The target is a MarR family transcriptional regulator from Pseudomonadota.

Target sequence: MSESASPAPGSNPAPGTSAEPGSGSGSRPNPARGEDGKSLRLERFLPYRLSILANRISSTLARAYAETFDLTIPEWRVMAVLGRFAPLTANAICEATQMDKVTVSRAVQRLERARRIERTTDAADRRRVLLRLSADGLDVYGRIAPLALDYEERLIADLTPEERDALVLLIDRLTDMAARTEV

Starting minibinder sequence: SEIELAQELRFRFQLVRGEILDDAEDPKKGKKATKELGKAFADMLMKVQGKSKEEIRKIIEEFKKKAEEILKKYGQNVEVFMQKLMEIAYELVQ

A model of the two together, with the target as the first chain:
Amino acid sequence: MSESASPAPGSNPAPGTSAEPGSGSGSRPNPARGEDGKSLRLERFLPYRLSILANRISSTLARAYAETFDLTIPEWRVMAVLGRFAPLTANAICEATQMDKVTVSRAVQRLERARRIERTTDAADRRRVLLRLSADGLDVYGRIAPLALDYEERLIADLTPEERDALVLLIDRLTDMAARTEV
Amino acid sequence: SEIELAQELRFRFQLVRGEILDDAEDPKKGKKATKELGKAFADMLMKVQGKSKEEIRKIIEEFKKKAEEILKKYGQNVEVFMQKLMEIAYELVQ
């Protein structure tokens, strides 16, 4: 008889503790914690899972625009933010996209070479460099935005209205919690 | 709706963070200011959920004090950025 050997002799708490499901610990068992209490079960780790999900969504959506318009994902994100809130500085774009300065700078440079964005100056605000979509950039944005909206509708089509509402709520809450939670 | 308003205000706040970084003479102080402002702004949005307008006004005044302290602490332009931050915050009670 031996039930699966408890992982390590003596390291295991007494059996029969059954039943405290929320038990694990009241402050709540973390499914991403390995049985040794120290290792990370990556496939259960929420930050990893969110990152992988976001990457899959972004890569799939990019198939709707990347070849047709010769755009990378960072370039589309810059265009999307400018389509909504131009004019913006490069730092404002970094903050709005959560992309680093090098990635934004590279995307801006490529979009400028493609004549999809342009620099402007604000005479009332002097010498700040502001970015906005050019006429060609606005046309490209106007052709991609409907495809992006259509993709979103299909992505969540099988969610109930209650699930959609909960998803939005939880994303907003996690956004605020992430802003105030430090390492 | 209240949810959609908060989504828009978070986005507008991110743009003000970018402006602070653009204006900062010391990039390290600018980044510290935006980080602390980010925490204060998120705390405000979490506190205002489900509250009456009078309660929300009190929470906004707490944010105002905190934001002013942060901007002063890190040597940012208090007059300019307090105006921009409060334009965002007061939308919560309009």

All structures and effects on binding described here come from a predictive model, and none was measured in a laboratory.

## Mutant 1: position 22

Swapping D to V at position 22, in the binder's first helix, is predicted to be strongly deleterious. D22 rests against the target's T89 and N91 and hydrogen-bonds to both, whereas the valine mutant cannot be placed reliably on the target. Valine's side chain makes no hydrogen bonds, which probably suits these polar partners poorly. The starting design remains the running best.

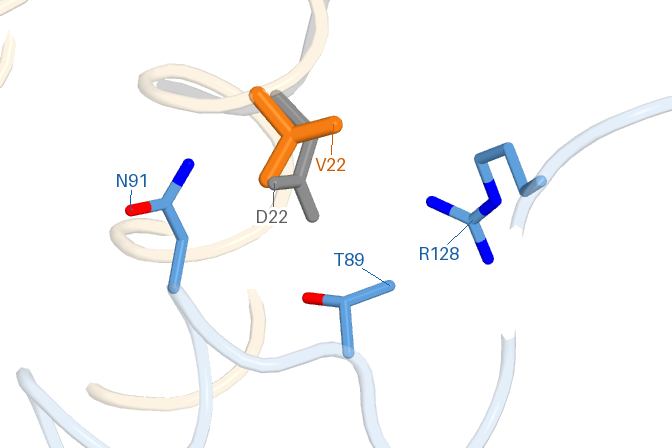
D to V at position 22, overlaid on the earlier design's pose, with the old side chain gray, the new one orange and target residues T89, N91 and R128 blue. Here and below, any dashes link polar atoms that lie close in one sampled model; the text follows the consensus of the predictions, so the two can differ.

## Mutant 2: position 18

With G to W at position 18, the design is predicted to bind far worse. This first-helix glycine only grazes the target's N91, A92 and E95, and with tryptophan the model finds no convincing complex. Light contact need not mean spare room: glycine may be what lets the helix approach so closely.

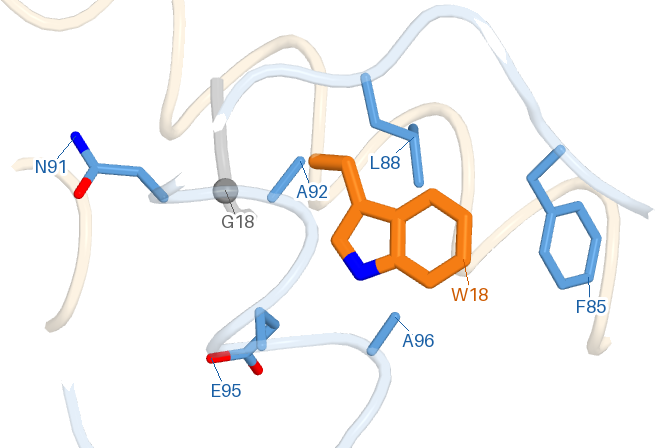
G to W at position 18, among target residues F85, L88, N91, A92, E95 and A96.

## Mutant 3: position 3

The swap of I to T at position 3 is predicted to be neutral and is not kept. Either side chain, near the start of the first helix, merely brushes the target's V168 and D172. A salt bridge between binder K35 and target E182 disappears at no apparent cost.

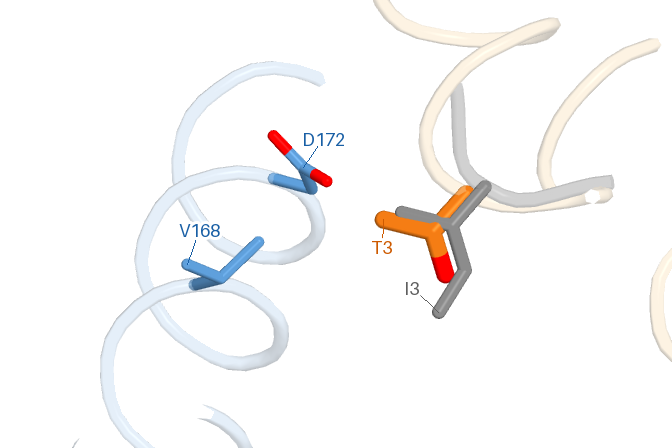
I to T at position 3, beside target residues V168 and D172.

## Mutant 4: position 46

Changing M to L at position 46, in the second helix, matches the running best in silico. Methionine lies against the target's D176 and R180, and leucine keeps those contacts while adding M177. Either medium-sized nonpolar residue seems adequate, and methionine stays.

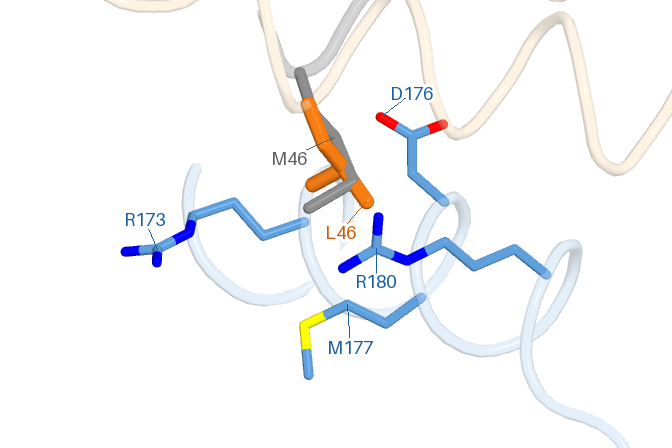
M to L at position 46, with target residues R173, D176, M177 and R180.

## Mutant 5: position 42

A mutant carrying A to L at position 42 is much less likely to bind, by the model. The second-helix alanine sits against the target's D176, and leucine leaves the binding arrangement uncertain. A space that fits a methyl group may be too tight for a larger side chain.

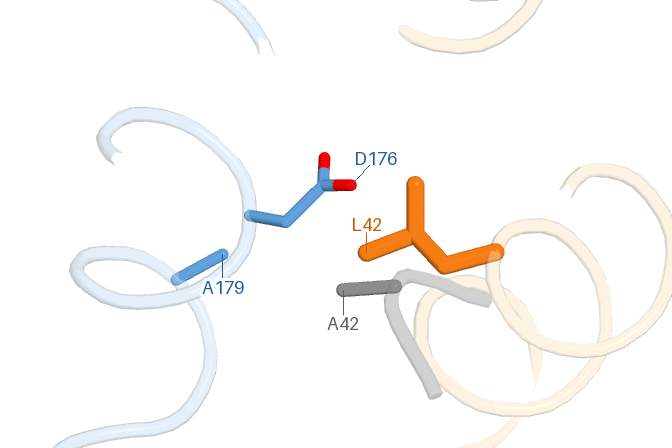
A to L at position 42, facing target residues D176 and A179.

## Mutant 6: position 39

The mutant with K to W at position 39 greatly underperforms the running best in silico. K39, on the second helix, makes only glancing contact with the target's A179, R180 and E182. Tryptophan yields no dependable complex, perhaps because its rigid rings cannot bend away as lysine can.

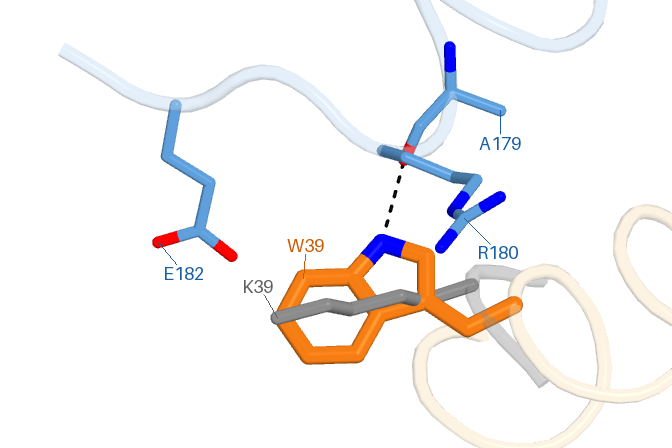
K to W at position 39, near target residues A179, R180 and E182.

## Mutant 7: position 10

Swapping R to Y at position 10 is predicted to be highly deleterious. From the first helix, R10 leans on the target's D172 and forms salt bridges with D172 and D176. With tyrosine the model cannot settle on a placement, plausibly because this acidic patch loses its positive partner.

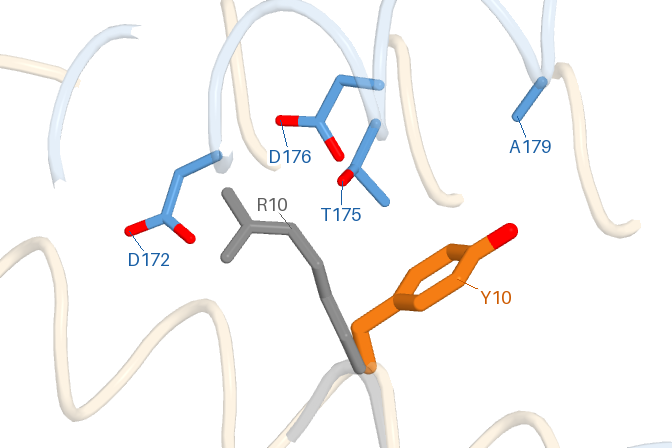
R to Y at position 10, overlaid on the earlier design's pose, with target residues D172, T175, D176 and A179.

## Mutant 8: position 39

With K to A at position 39, the design is predicted to bind about as well, and lysine is retained. Alanine still skims the target's A179 and R180 but no longer reaches E182. Lysine thus appears dispensable, which suggests that tryptophan's problem is its bulk.

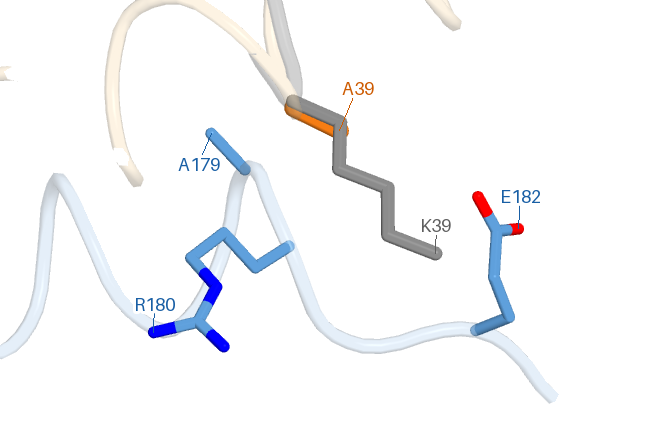
K to A at position 39, near target residues A179, R180 and E182.

## Mutant 9: position 21

Changing L to M at position 21 is predicted to be neutral. The first-helix leucine nestles against the target's N91 and E95, while methionine keeps only N91. A flexible residue of similar size seems to be tolerated, but the swap is not adopted.

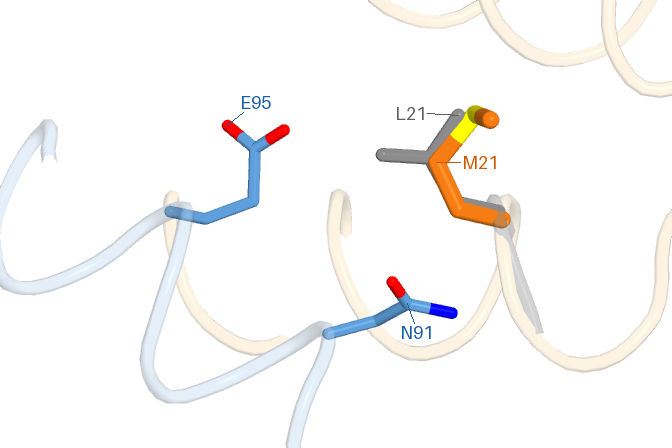
L to M at position 21, beside target residues N91 and E95.

## Mutant 10: position 22

The swap of D to H at position 22 makes the design far less likely to bind, by the model. Aspartate hydrogen-bonds to the target's T89 and N91, but histidine gives no trustworthy bound structure. Taken with the valine result, this suggests that the site needs aspartate's shape or charge as well as its polarity.

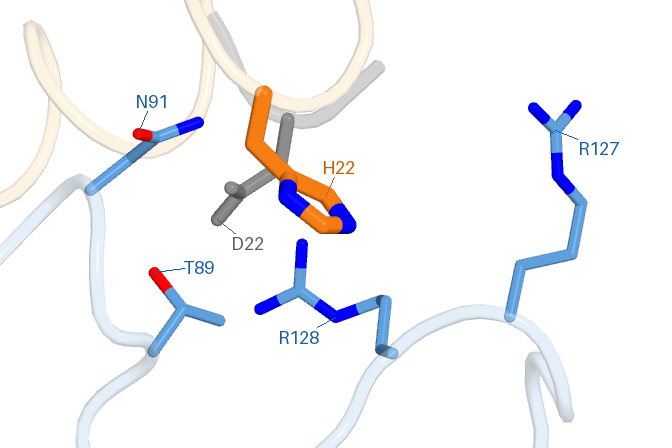
D to H at position 22, with target residues T89, N91, R127 and R128.

## Mutant 11: position 14

With Q to L at position 14, the design is predicted to bind better and becomes the running best. Both residues press against the target's E95 from the first helix, so the contacts alone do not explain the gain. Leucine may cover the nonpolar stem of that glutamate better, or stabilize the binder's helix.

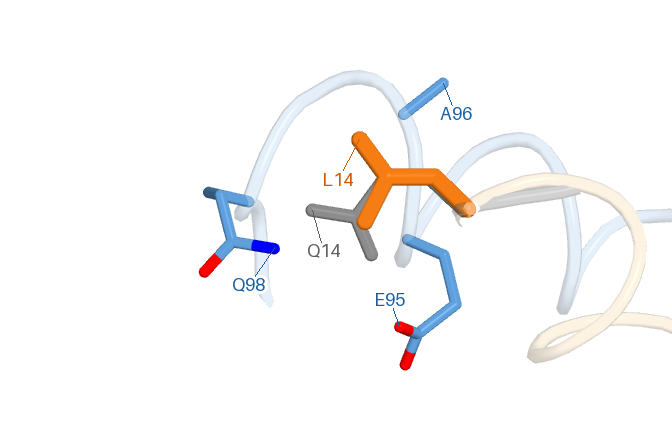
Q to L at position 14, facing target residues E95, A96 and Q98.

## Mutant 12: position 45

Added to the design carrying L14, the swap of L to H at position 45 is predicted to be neutral and is left behind. The second-helix leucine hardly reaches the target's D176, whereas histidine meets it and forms a hydrogen bond. Changes elsewhere may offset this: binder Q7 loses its hydrogen bond to target D172, and binder R10 shifts its packing from D172 to target T175.

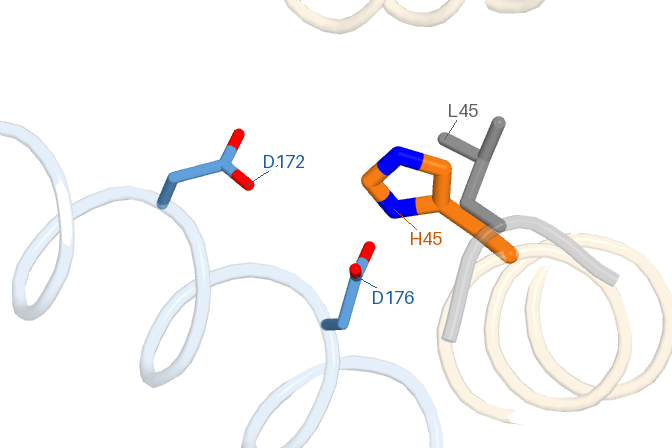
L to H at position 45, with target residues D172 and D176.

## Mutant 13: position 21

The mutant with L to Y at position 21 underperforms in silico by a wide margin. Tyrosine contacts the target's N91 and E95 just as leucine does, leaving the drop unexplained. Since methionine is tolerated, the large, rigid ring may be the difficulty.

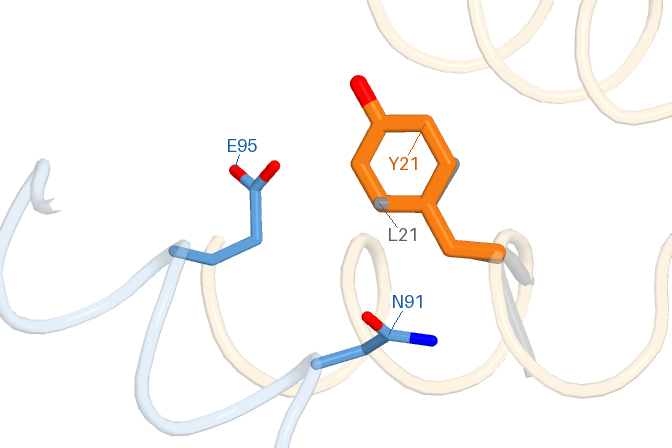
L to Y at position 21, beside target residues N91 and E95.

## Mutant 14: position 15

Swapping L to I at position 15 is predicted to be beneficial, and it joins L14 in the running best. Both isomers sit against the target's hydrophobic F85 and L88. Their first-helix neighbors pick up contacts: binder F11 with target V81, binder R12 with target F85, and binder L14 with target A96. Isoleucine branches closer to the backbone, which may seat the helix more snugly.

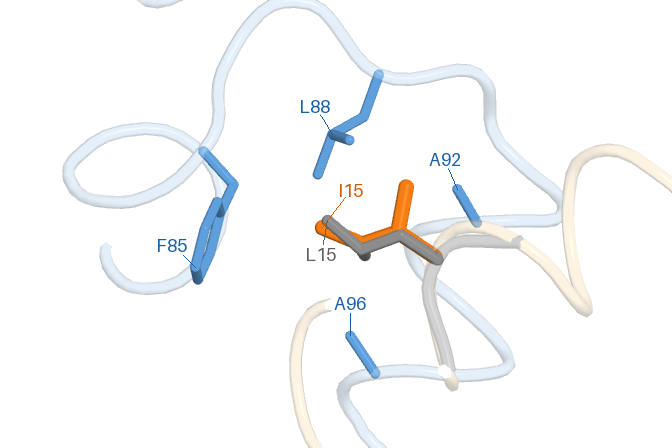
L to I at position 15, among target residues F85, L88, A92 and A96.

## Mutant 15: position 11

The mutant with F to M at position 11 outperforms the running best in silico and replaces it, keeping L14 and I15. The first-helix phenylalanine contacts the target's V81, F85 and A96, and methionine retains F85 and A96. Binder R12 loses its contact with F85, while binder E8 gains a salt bridge to target R84. A flexible nonpolar side chain may fit this patch more easily and let those charges meet.

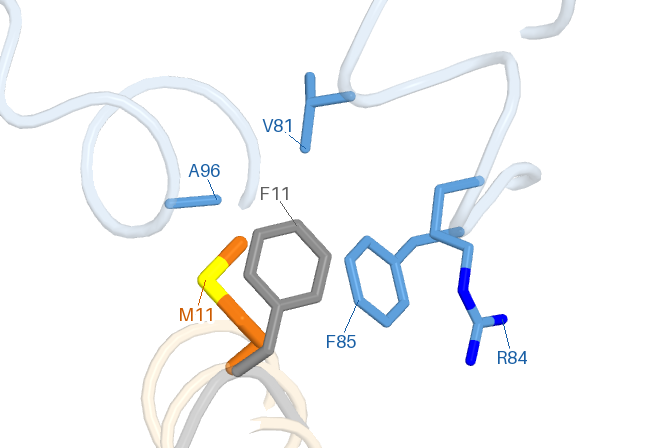
F to M at position 11, with target residues V81, R84, F85 and A96.

## Mutant 16: position 45

With L to N at position 45, the design is about as likely to bind, by the model, so leucine stays. L45 now rests against the target's D176, and asparagine adds a hydrogen bond to that contact. However, binder R10 loses its packing and salt bridge with target D172, and binder R12 comes near the similarly charged target R84. As with histidine, the gains and losses may cancel.

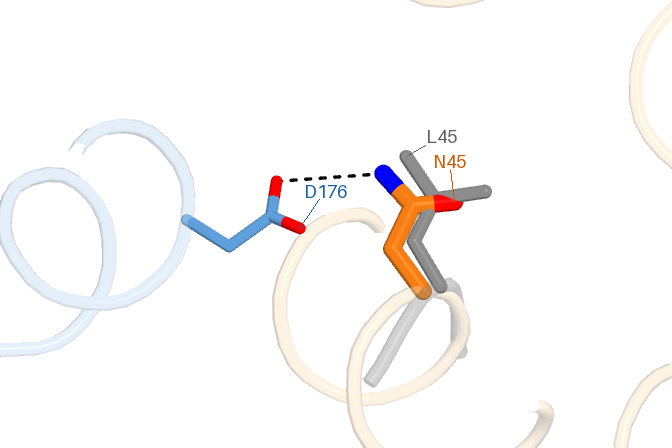
L to N at position 45, beside target residue D176.

## What the predictions favor

The best design overall is mutant 15, which combines Q to L at position 14, L to I at position 15 and F to M at position 11. It is predicted to bind far better than the start, and its interface is modelled with confidence.

Final sequence: SEIELAQELRMRFLIVRGEILDDAEDPKKGKKATKELGKAFADMLMKVQGKSKEEIRKIIEEFKKKAEEILKKYGQNVEVFMQKLMEIAYELVQ

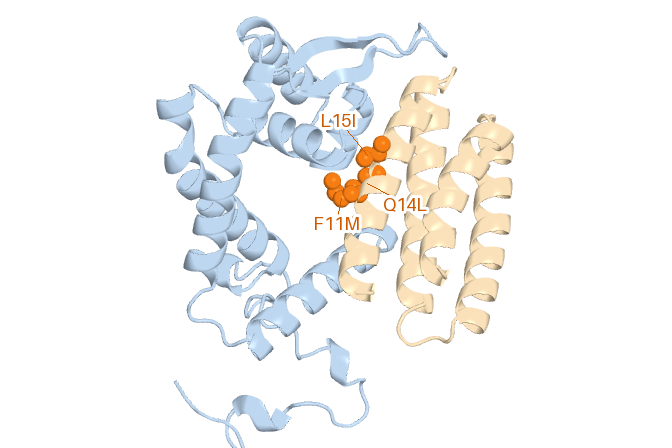
The whole final complex, with the target pale blue, the binder pale orange and the side chains that differ from the start as orange spheres.

The predictions favor a nonaromatic, hydrophobic center on the binder's first helix, where M11, L14 and I15 cover the target's F85, L88, E95 and A96. Around it they favor matched charges and hydrogen bonds. Binder R10 pairs with target D172 and D176, while binder D22 hydrogen-bonds to target T89 and N91 and forms a salt bridge with R128. Neither tolerates the replacements tried. The binder's E8, R17 and D43 also pair with the target's R84, E95 and R180, respectively, though no mutant tests them.

The main thing to avoid, by the model, is added bulk: binder positions 18 and 42 are best left small, and positions 21 and 39 free of large aromatic rings. Positions 3, 45 and 46 accept the swaps tried, but even a new hydrogen bond from position 45 brings no predicted gain.